Fitting a minibinder to gamma-glutamylcyclotransferase

We start with a helical minibinder of 89 residues, which rests its second, third and fourth helices and a connecting loop against a gamma-glutamylcyclotransferase from Bacteroidota. Nobody has measured binding here; every structure and effect comes from computational prediction.

The target's sequence: MNLFVYGTLRNTYDNPMAQLLRQNARLIGHGYIPGRLFDLGWYPGATYEPDSQYRVWGDVFELSDESILKQLDDYEGIDNHPDDEYVRRDVPVQMEQEQVRCQMYVFLKADGQQILIESGNYLSK

The starting binder's sequence: MSEFVRILRESLKTEDYRGYLAEFLIDARYSRPGAAILRLSRALGIELSEESKRKIFEVLEKFEREGDEEEGAEELAKVLREALKEAEQ

On the binder's second helix, Y30 lies against the target's P16. In the loop, R32 reaches among the target's Y43, Y75 and Y86. The third helix presents L38, R39 and R42 to an acidic stretch of the target between D74 and E85, and the fourth sets R54 and F57 against the target's W42. Each round alters the best design so far, which we call the incumbent.

Round one is R42N. The binder's R42 forms salt bridges with the target's D79, D83 and D84 and leans on its H81. Predicted binding is far weaker, and the binder can no longer be placed reliably. Asparagine, short and neutral, probably cannot reach across these carboxylates or balance their charge.

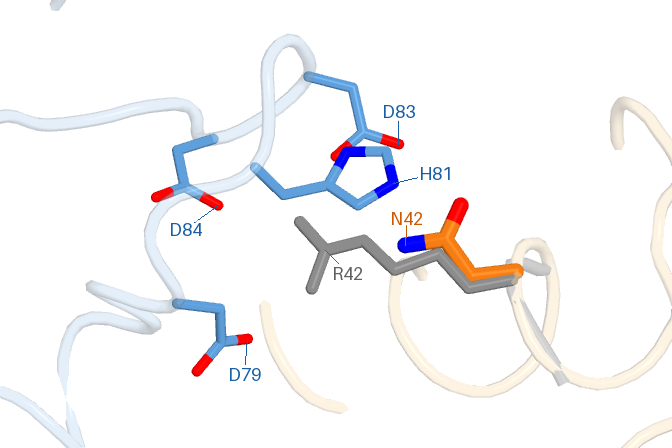
R42N laid onto the earlier pose, with the old side chain in gray, the new one in orange, and the target's D79, H81, D83 and D84 in blue. The close-ups each come from a single predicted structure, whose polar contacts are dashed; the discussion ignores those that don't recur across predictions.

Round two, E64R, changes a fourth-helix glutamate that grazes the target's N15 and P16. It is predicted to be neutral, so the incumbent stays. The arginine settles against the target's N15, while the binder's R54 leaves the target's W42, perhaps an even trade.

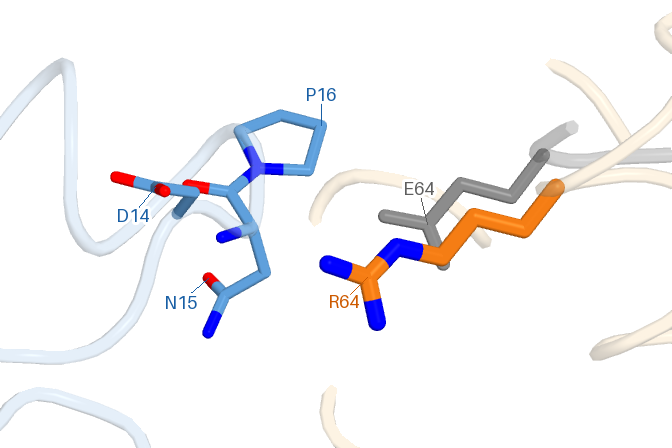
E64R beside the target's D14, N15 and P16.

Round three tries G34K in the third helix, where glycine just brushes the target's Y43 and E85. Predicted affinity falls sharply, and no dependable arrangement emerges. Glycine has no side chain, so there may simply be too little room for lysine, even with an acid nearby.

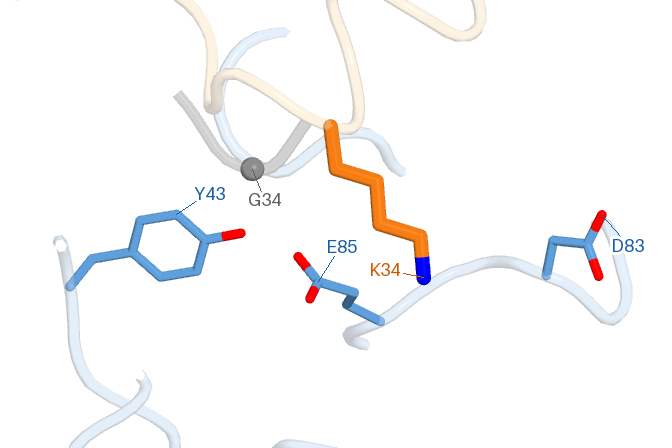
G34K with the target's Y43, D83 and E85.

Round four combines R29L+R54E+E71K. The binder's R29 skims the target's P16, R54 rests on the target's W42, and E71 has no lasting contact. The modelled interface improves, and this becomes the incumbent. L29 now sits against the target's P16, as does the binder's E64, and Y30 reaches the target's L20; neither E54 nor K71 holds a contact. Leucine plausibly suits the nonpolar proline ring, but we cannot divide the credit among the three replacements.

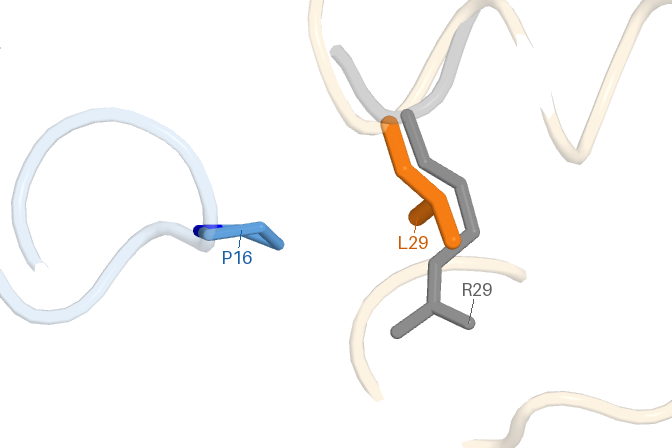
R29L next to the target's P16.

Round five applies R42N to this new background, where the arginine pairs with the target's D79 and D84 and touches its H81. The predicted effect is again strongly negative, with the binder's position unresolved. The acidic loop seems to need that long, positive side chain in both settings.

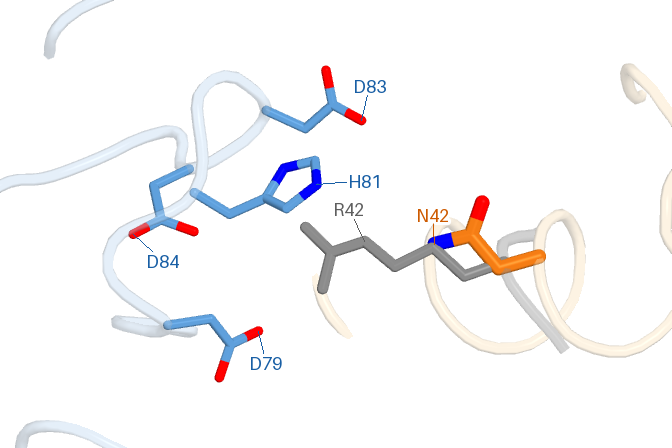
R42N facing the target's D79, H81, D83 and D84.

Round six is R32E. The loop arginine lies against the target's Y43, Y75 and Y86, shares a backbone hydrogen bond with Y75, bonds to the backbone of E76, and forms salt bridges with E76 and E85. The reversal is predicted to be beneficial, and we carry it forward. Glutamate keeps the tyrosine packing and the Y75 bond and adds a hydrogen bond to Y86. Elsewhere, the binder's E54 packs against and hydrogen-bonds to the target's W42, while Y30 loses the target's L20. The new bonds may help, but with a negative charge now beside the target's glutamates, the contacts explain the gain only partly.

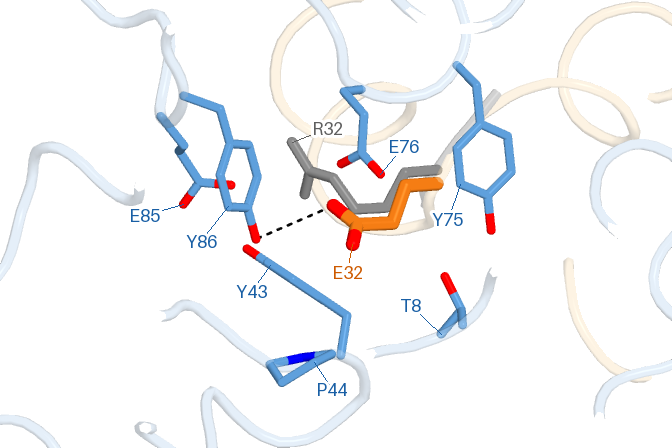
R32E among the target's Y43, Y75, E76, E85 and Y86.

Round seven, Y30R, replaces the ring that covers the target's P16 and M17. The modelled interface deteriorates badly, leaving no trustworthy placement. A likely reason is that this nonpolar patch accommodates a long, positively charged side chain poorly.

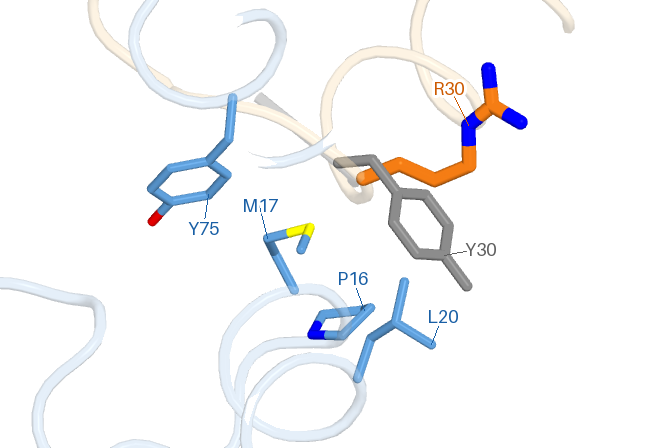
Y30R laid onto the earlier pose, near the target's P16, M17, L20 and Y75.

Round eight brings E32Y+R39E+F57V. The binder's E32 sits among the target's tyrosines, R39 bonds to the backbone of the target's D74 and pairs with its D79, and F57 rests on its W42 and Y43. Predicted binding is much weaker, and the docking becomes uncertain. Repulsion at 39, crowding at 32 and lost aromatic packing at 57 could each contribute.

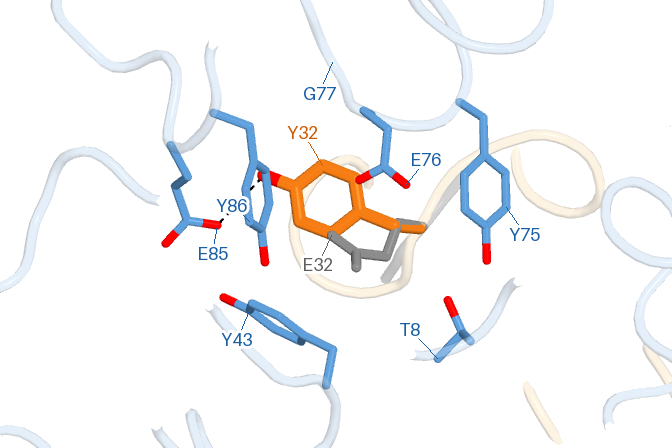
E32Y with the target's Y43, Y75, E76 and Y86.

Round nine is E32R+E54R+E64F. Beforehand, E32 hydrogen-bonds to the target's Y86, E54 bonds to its W42, and E64 lies against its N15. Predicted affinity falls. R32 regains salt bridges with the target's E76 and E85 and bonds to its Y43, but R54 and F64 find no stable partner, and the binder's E58 also slips off the target's W42. The fourth helix's losses may matter, though no replacement is isolated here.

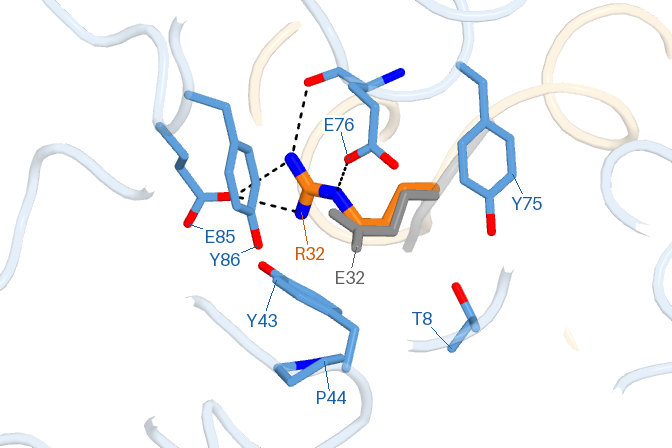
E32R amid the target's Y43, Y75, E76, E85 and Y86.

Round ten tests L29R+E32P+R39A. L29 lightly meets the target's P16 and M17, E32 holds the backbone bond to its Y75, and R39 engages its D74 and D79. The set is predicted to be severely deleterious, and no clear binding mode remains. Proline restricts the backbone and lacks an amide hydrogen, while alanine cannot form a salt bridge; either might unsettle the complex.

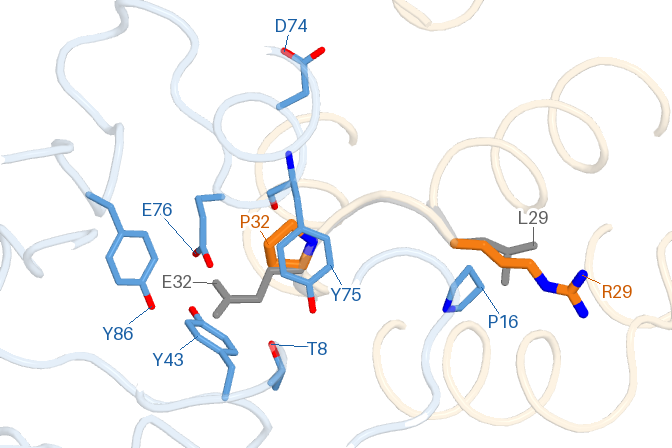
E32P and L29R laid onto the earlier pose, with the target's P16, Y43, Y75 and Y86.

Round eleven, L29K+Y30F+R39M, changes the binder residues facing the target's P16 and M17, along with the arginine paired with its D79. Predicted affinity drops steeply, and the new contacts cannot be read with confidence. Methionine offers length without charge, which may be the problem, although the new lysine and the missing tyrosine hydroxyl are also candidates.

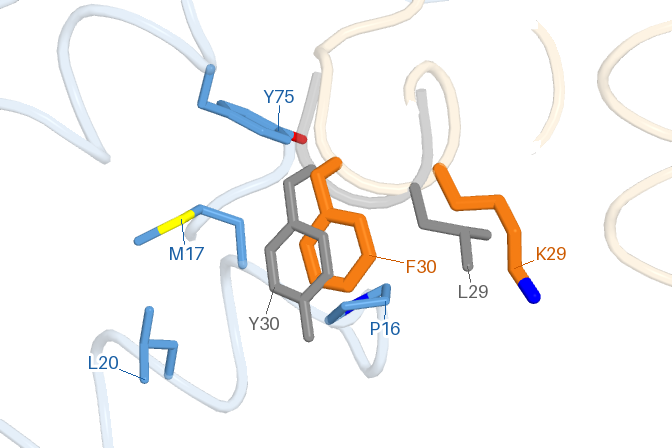
Y30F and L29K near the target's P16, M17, L20 and Y75.

Round twelve is L29R+Y30D+E32R, again changing the residues at the target's P16 and M17, now with the glutamate among its tyrosines. The predicted effect is negative, though the binder stays docked. R29 loses contact, D30 only grazes the target's D74 and Y75, and R32 bonds to its T8 and pairs with its E76. The binder's L38 shifts from the target's E85 to D84, and E54 releases the target's W42. Uncovering the nonpolar patch may let the binder slide.

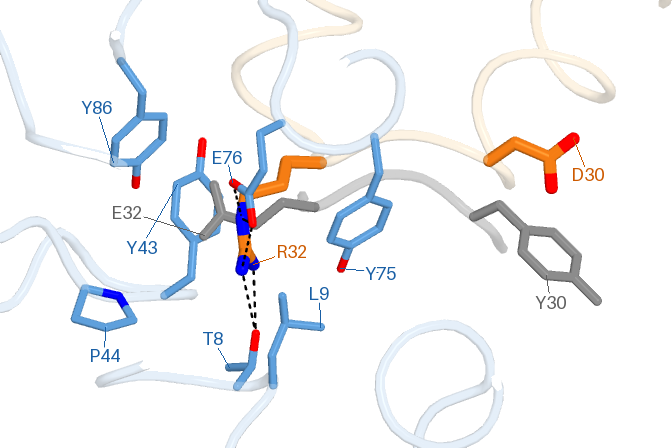
E32R and Y30D with the target's T8, Y43, Y75 and E76.

Round thirteen, E61K, reverses a fourth-helix charge lying against the target's W42. Predicted binding is essentially unchanged, and the incumbent keeps its glutamate. Lysine touches the same tryptophan, while the binder's E32 loses its packing with the target's Y86. The contact at 61 probably relies on the side chain's carbon stem more than its charge.

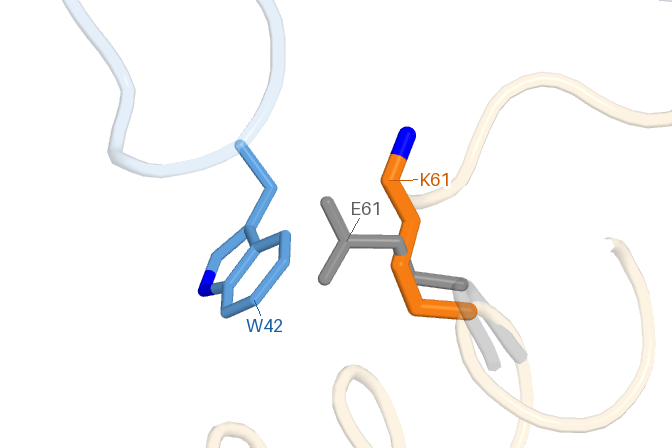
E61K against the target's W42.

Round fourteen makes I7S in the first helix, at a position with no sustained target contact. Predicted affinity rises, and S7 joins the incumbent. Serine does not engage the target either. The binder's E32 is no longer close to the target's E85, and E61 comes off the target's W42. A small adjustment of the fold might ease repulsion, but the contacts offer no direct explanation.

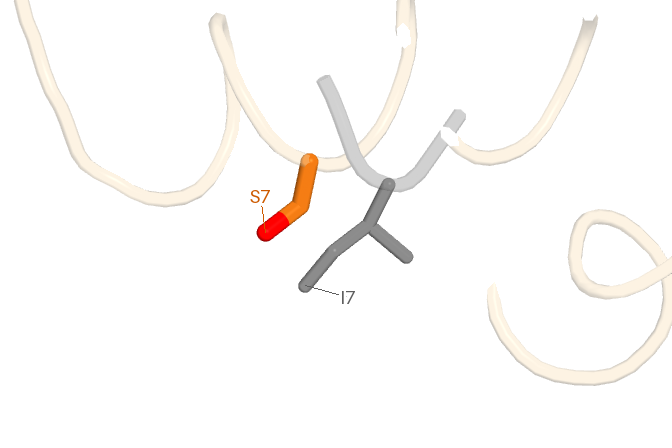
I7S, with no target residue near enough to be drawn.

Round fifteen combines E32G+F57Y+E64D. E32 packs with the target's Y43 and Y75 and bonds to its Y86, F57 rests on its W42, and E64 skims its N15 and P16. The modelled interface deteriorates. Y57 still meets the tryptophan and D64 remains marginal, but G32 retains only the backbone bond to Y75. Losing that side chain is the most visible cause, though it is not tested alone.

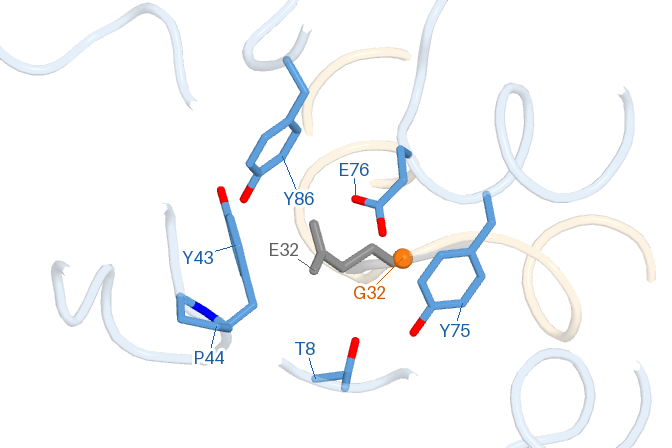
E32G beside the target's Y43, Y75, E76 and Y86.

Round sixteen tries Y30Q+G34A+R39L. Y30 covers the target's P16, M17 and L20, G34 lies just beside its Y43 and E85, and R39 holds its D74 and D79. Predicted binding is far weaker, with no settled orientation. The set removes a ring and a charge while adding bulk where space may be tight, and any of these could be responsible.

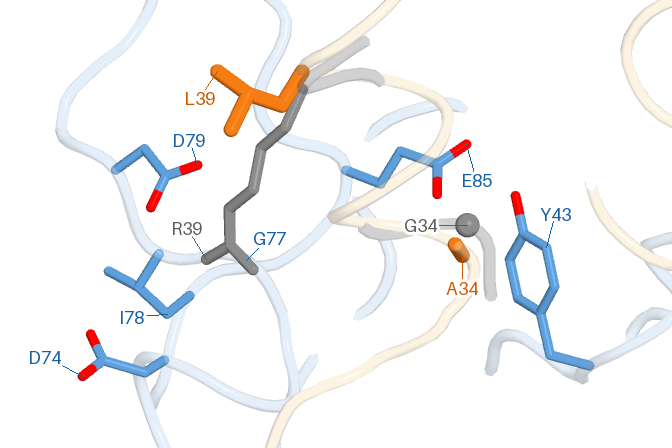
R39L and G34A laid onto the earlier pose, by the target's Y43, D74, D79 and E85.

Round seventeen takes E32R alone, replacing the glutamate that bonds to the target's Y86 and sits near its E76. It is predicted to be deleterious. Arginine packs among the tyrosines, pairs with E76 and bonds to the target's T8, but the Y86 hydrogen bond goes, as does the packing of the binder's E54 on the target's W42. In this background, those losses apparently outweigh a salt bridge.

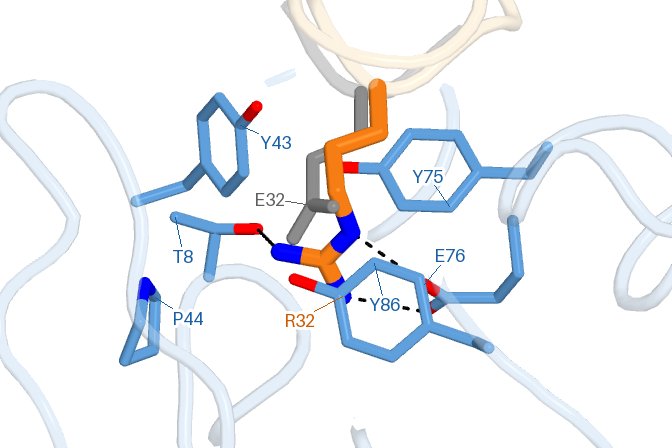
E32R with the target's T8, Y43, Y75, E76 and Y86.

Round eighteen is I26V+E32R+I37A. The isoleucines, in the binder's second and third helices, have no persistent target contact, while E32 sits among the target's tyrosines as before. Predicted binding is stronger, and all three replacements are kept. R32 packs with those tyrosines, keeps the backbone bond to Y75 and pairs with the target's E76, and the binder's E61 returns to the target's W42. V26 and A37 stay out of contact. Since E32R alone is unfavorable on the same incumbent, one or both smaller side chains must make the difference, perhaps by changing how the helices present the loop.

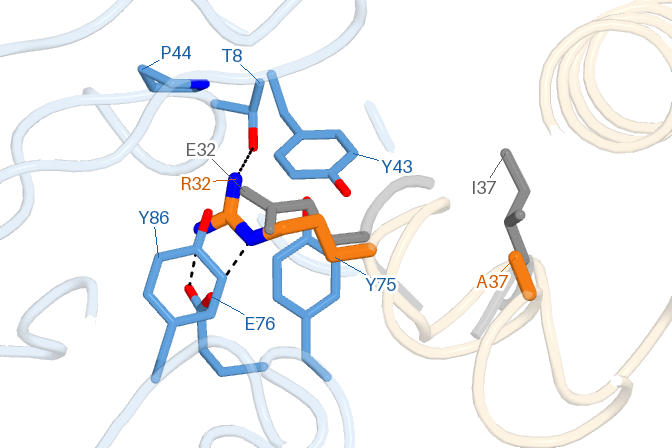
E32R and I37A with the target's Y43, Y75, E76 and Y86.

That design is the best overall, with a confidently modelled interface and a large predicted gain over the start. It carries I7S+I26V+R29L+I37A+R54E+E71K, with position 32 back at arginine.

The final sequence: MSEFVRSLRESLKTEDYRGYLAEFLVDALYSRPGAAALRLSRALGIELSEESKEKIFEVLEKFEREGDEEKGAEELAKVLREALKEAEQ

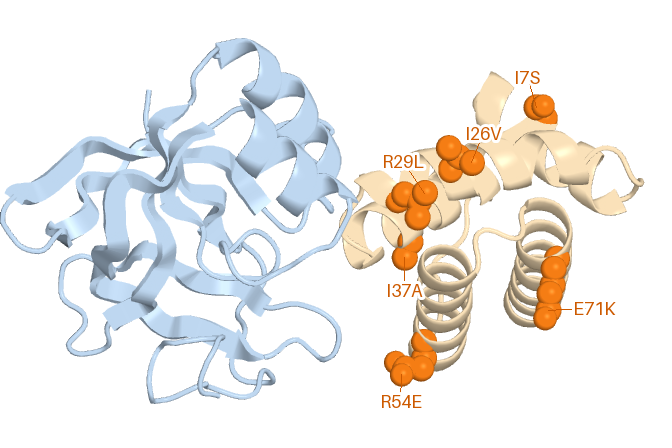
The final complex, with the target in pale blue, the binder in pale orange, and side chains that differ from the start as orange spheres.

So what does this target want? The predictions favor long, positive side chains against its acidic stretch: the binder's R42 at the target's D79, D83 and D84, and R39 at its D74 and D79, with L38 packing alongside. The case for R42 is direct. For R39 it is circumstantial, since every variant lacking it fares very badly but also carries other replacements.

They also favor covering the target's nonpolar surfaces, with the binder's Y30 over P16, M17 and L20, and its F57 over W42 and Y43. The binder's P33 adds packing on that tyrosine, and its E54, E58 and E61 gather around the tryptophan, with E54 supplying a hydrogen bond. Binder position 32 does best with a backbone bond to the target's Y75 and a side chain long enough to lie among the tyrosines; whether glutamate or arginine serves better appears to depend on the surrounding fold.

The predictions argue against a short, neutral residue at binder position 42, lysine in place of glycine at 34, and arginine at 30, while tolerating charge reversal at 61 and 64. They also reward some smaller side chains away from the interface, at 7 and at 26 and 37 together, so residues that never grip the target deserve attention too.